Changing a nanobody against a halobacterial UspA domain protein

The target is a UspA domain protein from Halobacteria: MVIVAAISDSDQSREIAARADELARAFDDRLHLVHVTEETEYTRIVEKQSGTRETDTGSVEDNAAGRAAEGLDEVVSADYEVVGRVGNPGKKVVEYAAEVDARYIVIGGRSRSPVGKALFGSVTQSILLNADRPVVTLTTPE

The starting nanobody, numbered sequentially along its chain: QVQLVESGGGLVQAGGSLRLSCAASGSIDNIFGMGWYRQAPGKQRELVAAIVGDGKIVYADSVKGRFTLSRDNAKNTVYLQMNSLKPEDTAVYYCNVVADNSYWGQGTQVTVSS

Predicted structure:
Amino acid sequence: MVIVAAISDSDQSREIAARADELARAFDDRLHLVHVTEETEYTRIVEKQSGTRETDTGSVEDNAAGRAAEGLDEVVSADYEVVGRVGNPGKKVVEYAAEVDARYIVIGGRSRSPVGKALFGSVTQSILLNADRPVVTLTTPE
Amino acid sequence: QVQLVESGGGLVQAGGSLRLSCAASGSIDNIFGMGWYRQAPGKQRELVAAIVGDGKIVYADSVKGRFTLSRDNAKNTVYLQMNSLKPEDTAVYYCNVVADNSYWGQGTQVTVSS
Repeated sequence: MVIVAAISDSDQSREIAARADELARAFDDRLHLVHVTEETEYTRIVEKQSGTRETDTGSVEDNAAGRAAEGLDEVVSADYEVVGRVGNPGKKVVEYAAEVDARYIVIGGRSRSPVGKALFGSVTQSILLNADRPVVTLTTPE
Repeated sequence: QVQLVESGGGLVQAGGSLRLSCAASGSIDNIFGMGWYRQAPGKQRELVAAIVGDGKIVYADSVKGRFTLSRDNAKNTVYLQMNSLKPEDTAVYYCNVVADNSYWGQGTQVTVSS
């Protein structure tokens, strides 16, 4: 089967990838690192392309996923793919996990506020509420 | 699954015109990006023209004033009118539609001879 990890260009992506790699190796699963480019960011990228003679090969979302995955080969030993999508991040991660019949979805989340309550970002909360399969959520130590 | 089919490519003399079309084989809802990219042999793919956001049209600097992108929403079809063609416009032209998924066509060859 497949372990799906949701990555971004945040600092947490290395830990997400590392934990997803551990699960993939433990289950003898493949690992898919999924990055979702939001609609507004897609628009900004296309607007920037108008002023250049060359862009990266592949689509906007594939290039963005490749950039988000830079250096993650250092923390992943399982056989893995990098996957790019465009749209709402929470919705697209859940949809992609269903498409590949993932065993687990691995995501990050904010773990603490100054008053000691756990706070989840809107993307993490959307995945937790809408996923139809098990979700592994990392809490962030700083 | 939805497929994009490009047409209208071919061989044309410099200064000539071609009109590319891109038609979807099925319905695509919630489109927020559509347009054309091109790739010449040995080169990276580059933007030609795209409709993004709420209808803003973006053109590569190299084609501004010569190419016109248009869309027929009723038919889910995007068109690229290419005028004043130059040999450097020679490439495979790919249609791209971005909605719930990103869709790419197979490409259509445009060759502009001197």

All structures and binding effects described here are computed predictions, not laboratory measurements.

What happens with Val52Leu, in the binder's CDR2? The variant underperforms the starting design in silico. Val52 rests against target Thr43 and Val46, whereas leucine trades Thr43 for Glu47, and binder Leu47 loses contact with target Val46 and Ser50. The longer side chain may disturb the fit nearby.

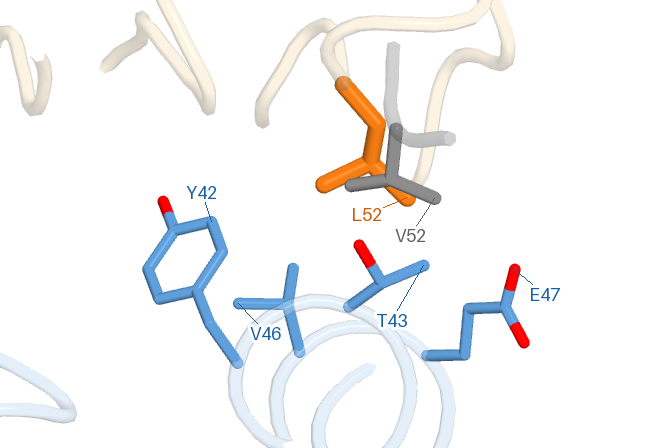
Val52Leu, with the old side chain gray, the new one orange, and target Thr43, Val46 and Glu47 blue. In every panel, a dashed line is a polar contact in that particular model; some don't hold up in repeat predictions, and the text doesn't count them.

How about methionine there, paired with a CDR3 change in Val52Met/Ser102Asn? This is predicted to weaken binding greatly. It replaces both the compact valine and a serine that hydrogen-bonds to target Glu61, but no reliable structure emerges to show which matters more.

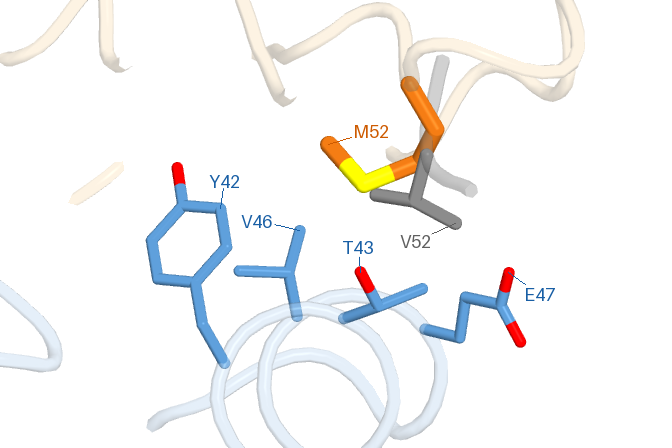
Val52Met beside target Thr43, Val46 and Glu47.

What if both changes fall in CDR3, as in Asp100Ser/Ser102Arg? The pair badly underperforms in silico. The original residues make a backbone hydrogen bond with target Lys92 and a hydrogen bond with Glu61, respectively. The variant cannot be placed with confidence, so its contacts are unknown.

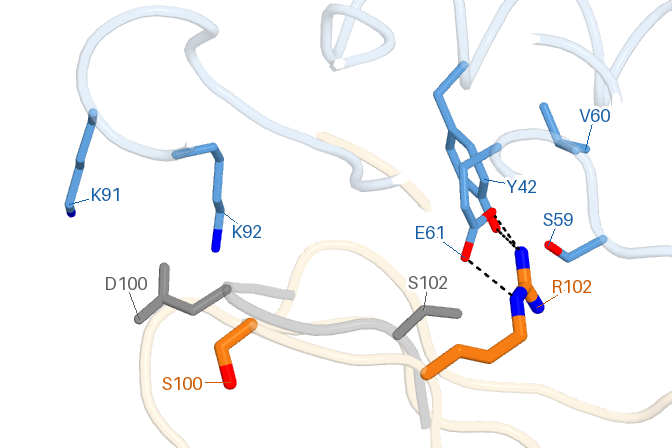
Asp100Ser/Ser102Arg with target Ser59, Glu61 and Lys92.

How does Phe32Ile/Gly53Pro, spanning CDR1 and CDR2, fare? It is predicted to strengthen binding and becomes the best design so far. Ile32 keeps phenylalanine's contacts with target Glu39, Tyr42 and Val86. Where glycine only grazes target Thr43, proline sits against Glu39 and Tyr42, and its ring may also stiffen the loop. This comparison cannot divide the credit.

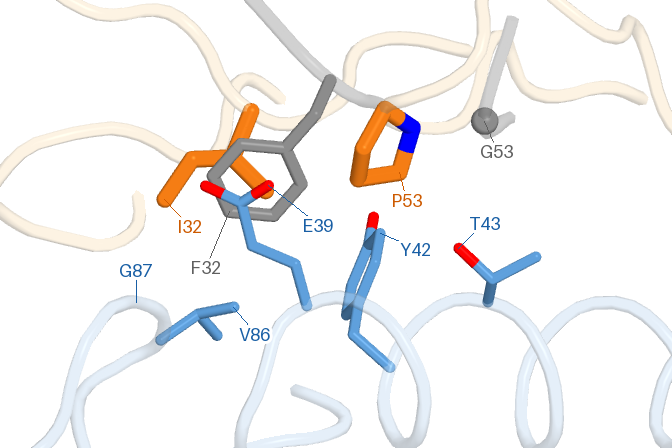
Phe32Ile/Gly53Pro with target Glu39, Tyr42 and Val86.

With those carried forward, what does Pro53Tyr/Asn96Arg do in CDR2 and CDR3? Binding is predicted to weaken sharply. Large side chains replace the proline and an asparagine that only brushes target Tyr42. Crowding is plausible, though the modelled complex is too uncertain to confirm it.

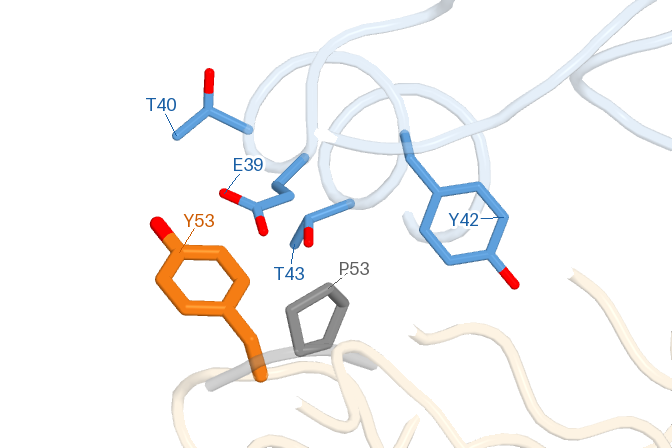
Pro53Tyr near target Glu39, Tyr42 and Thr43.

And if side chains shrink, with Pro53Gly/Ser102Ala? This variant underperforms by a wide margin in silico. Glycine gives up proline's packing against target Glu39 and Tyr42, while alanine lacks the hydroxyl for bonding to target Glu61. Either loss, or both, could be responsible.

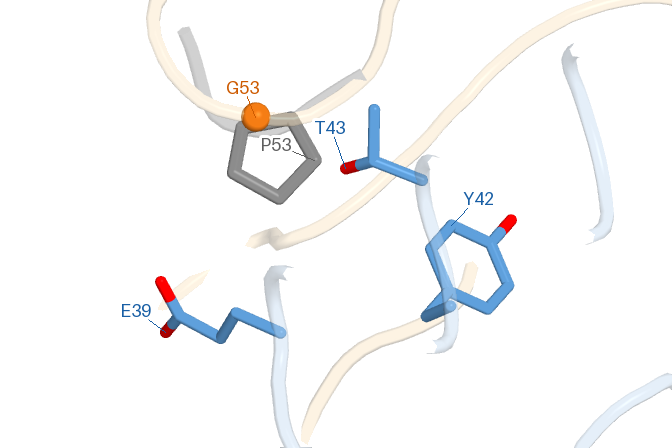
Pro53Gly beside target Glu39, Tyr42 and Thr43.

What does Ile32Phe do alone, with Pro53 still in place? The reversal is predicted to weaken binding, so isoleucine contributes in its own right here. Phenylalanine keeps target Glu39 and Val86 but leaves Tyr42 for Gly87 and Lys92. The smaller, branched side chain seems to fit this patch better.

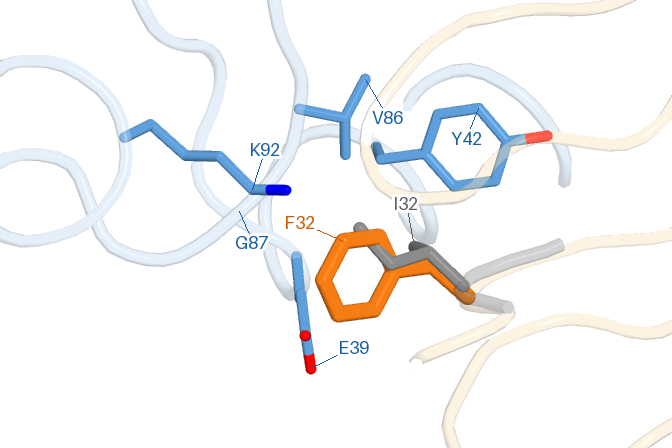
Ile32Phe among target Glu39, Tyr42, Val86, Gly87 and Lys92.

What comes of Ala50Ile/Ser102Arg, in CDR2 and CDR3? In silico, it underperforms the best design so far. Arg102 forms a salt bridge with target Glu61 and leans on Ser59, while Ile50, like alanine, hardly reaches the target helix. Elsewhere, binder Tyr37 and Leu47 lose target Gln49, and binder Val98 loses target Tyr42. An attractive charge pair apparently cannot repay those losses.

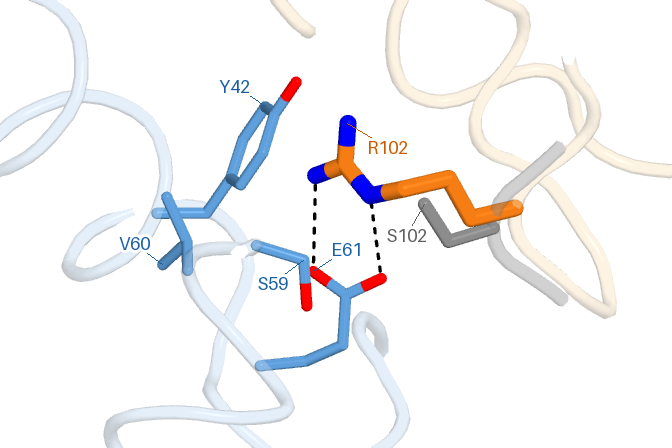
Ser102Arg with target Ser59, Val60 and Glu61.

How do two subtle changes in the same loops, Val58Ile/Ala99Ser, compare? Together they outperform the best design so far in silico, and both are kept. Ile58 meets target Val46 and Glu47 as valine does, and binder position 99 remains marginal. Binder Asn101 gains contact with target Arg85, although binder Asp100 approaches the similarly charged target Glu99. Fuller packing by isoleucine may help, but neither change is tested alone.

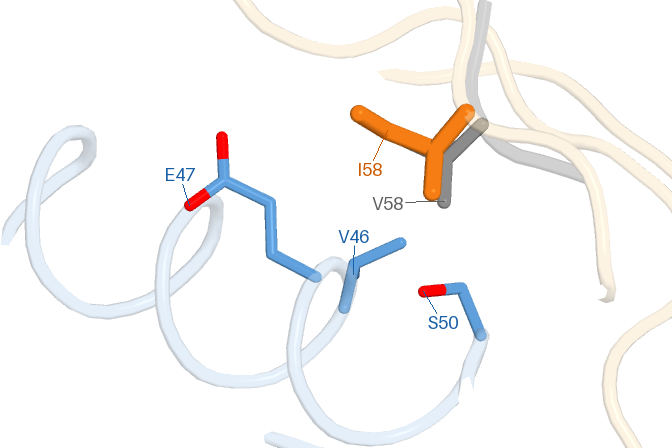
Val58Ile beside target Val46, Glu47 and Ser50.

What if those loops gain charges through Pro53Arg/Ser102Asp? The variant is predicted to weaken binding severely and yields no trustworthy pose. Arginine removes the proline ring from beside target Glu39 and Tyr42. Aspartate might repel target Glu61, which Ser102 now engages through both backbone and side-chain hydrogen bonds.

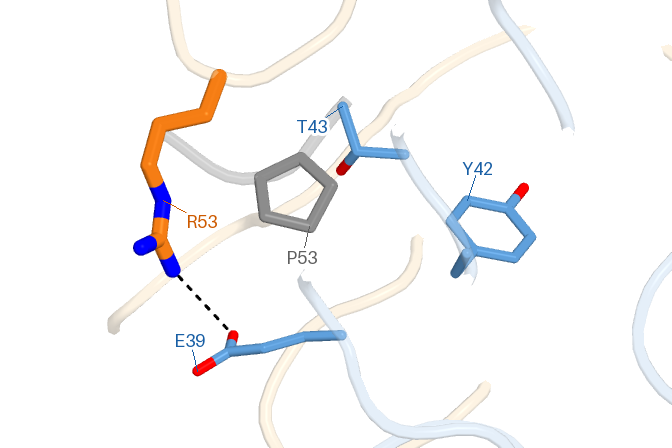
Pro53Arg near target Glu39, Tyr42 and Thr43.

Where does Ser99Tyr/Ser102Gly, within CDR3, lead? It underperforms heavily in silico. A bulky ring replaces a serine that just skims target Val86, and glycine removes the hydroxyl facing target Glu61. Without a dependable structure, crowding and a looser loop are only guesses.

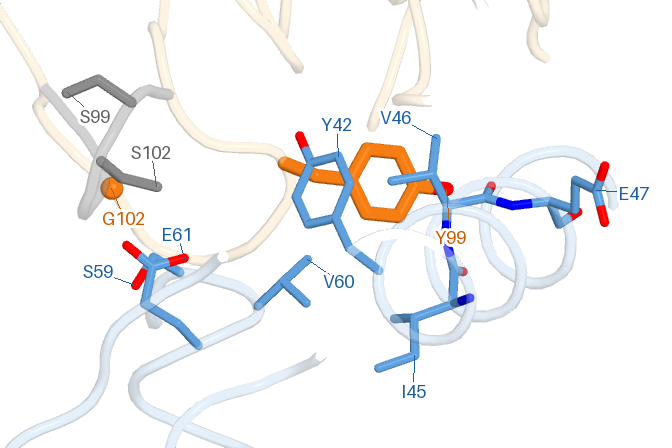
Ser99Tyr/Ser102Gly laid onto the earlier design's pose, with target Tyr42, Val46 and Glu61.

What should we expect from Lys56Thr/Asp100Glu, in CDR2 and CDR3? Binding is predicted to weaken, and the nanobody docks differently. Lys56's salt bridge to target Glu47 gives way to threonine packing against Glu39. Asp100 lies against target Arg85 and Lys92 and pairs backbones with Val86, whereas Glu100 pairs with target Gly58. Either change could drive the shift.

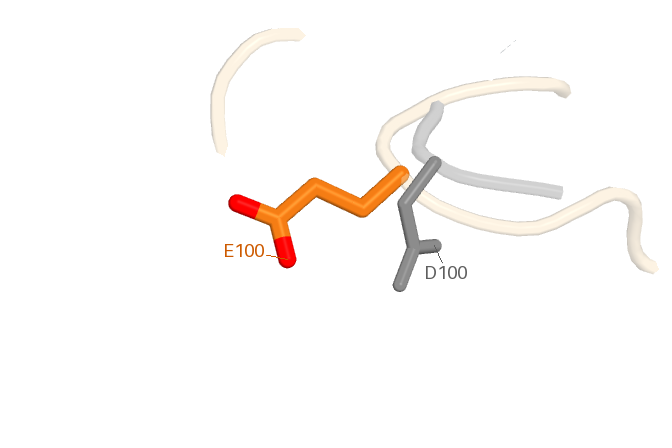
Asp100Glu, with the old binder laid onto the new pose.

What about the next CDR3 position, with Asn101Met alone? This change is predicted to strengthen binding and is carried forward. Asparagine touches target Glu61 and Arg85, while methionine keeps only Arg85. Its flexible, nonpolar chain may suit arginine's hydrocarbon stem, though the contacts alone do not explain the gain.

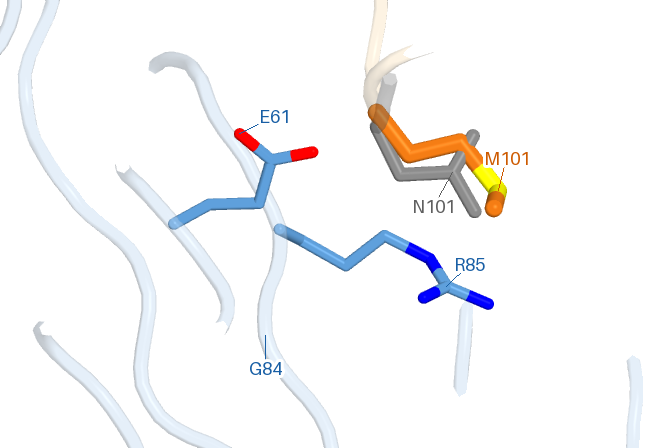
Asn101Met with target Glu61, Gly84 and Arg85.

How does the design respond to Asp54Ser in CDR2? Predicted binding is essentially unchanged, and Asp54 stays. Neither residue makes a lasting contact with the target, which probably explains the indifference.

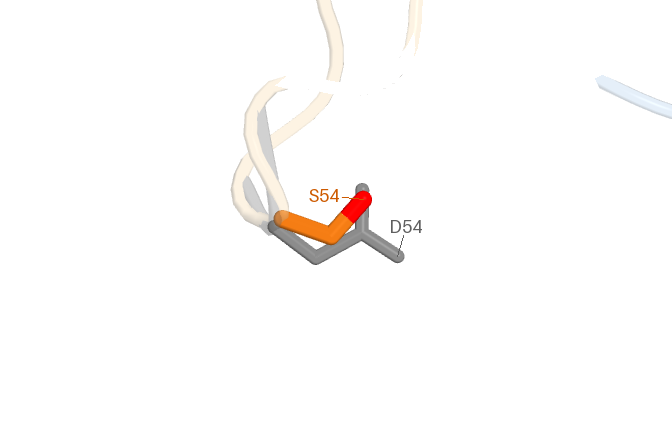
Asp54Ser, with no target residue close enough to draw.

And when that change is combined with one in CDR1, as Ile32Phe/Asp54Ser? The combination greatly underperforms in silico. Phe32 touches target Glu39 and Val86 just as Ile32 now does, yet binder Tyr37, Leu47 and Pro53 lose target Gln49, Val46 and Glu39, respectively. Since Asp54Ser alone is neutral, phenylalanine is the likelier cause, perhaps by nudging the interface out of register.

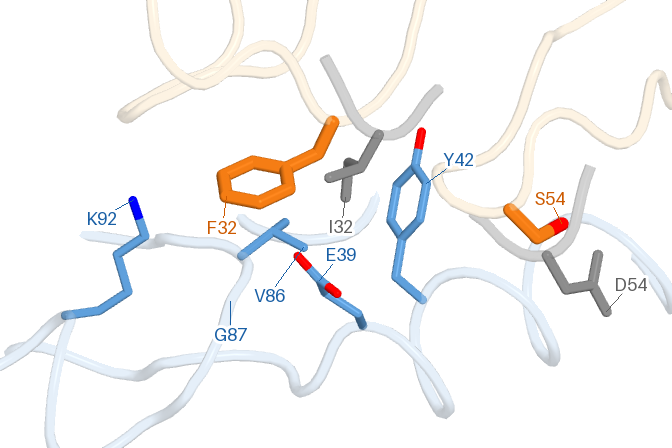
Ile32Phe/Asp54Ser with target Glu39, Tyr42 and Val86.

The best design overall carries Phe32Ile/Gly53Pro/Val58Ile/Ala99Ser/Asn101Met and far outperforms the start in silico: QVQLVESGGGLVQAGGSLRLSCAASGSIDNIIGMGWYRQAPGKQRELVAAIVPDGKIIYADSVKGRFTLSRDNAKNTVYLQMNSLKPEDTAVYYCNVVSDMSYWGQGTQVTVSS

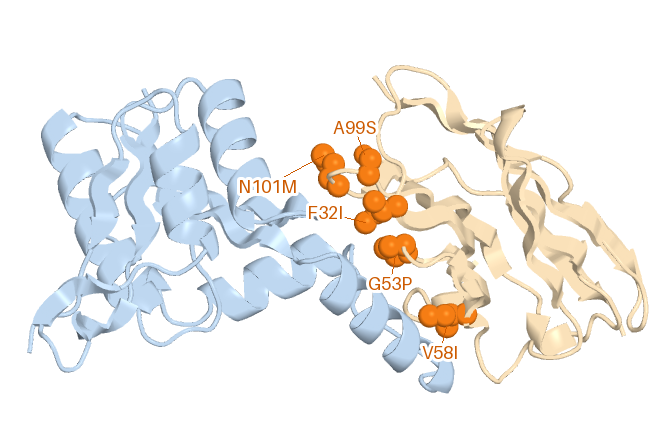
The final complex, with the target pale blue, the binder pale orange and the changed side chains as orange spheres.

What, then, does this target want? Along its helix from Glu39 to Ser50, the predictions favor compact nonpolar binder residues: Ile32, Val52, Pro53 and Ile58, with a positive Lys56 facing target Glu47. The binder's framework also meets this helix through Tyr37, Leu47 and Asp61, none of which is varied here. In CDR3, the favored design has Val98 against target Tyr42 and Val86, Asp100 pairing backbones with target Val86, a nonpolar Met101 on target Arg85, and a small, hydrogen-bonding Ser102 at target Glu61.

The predictions argue against phenylalanine at binder position 32 and longer side chains at 52. They also disfavor every variant that replaces Pro53, Asp100 or Ser102, although those replacements always come paired with another change. Above all, they favor changes that leave the surrounding interface largely intact over new contacts bought at its expense.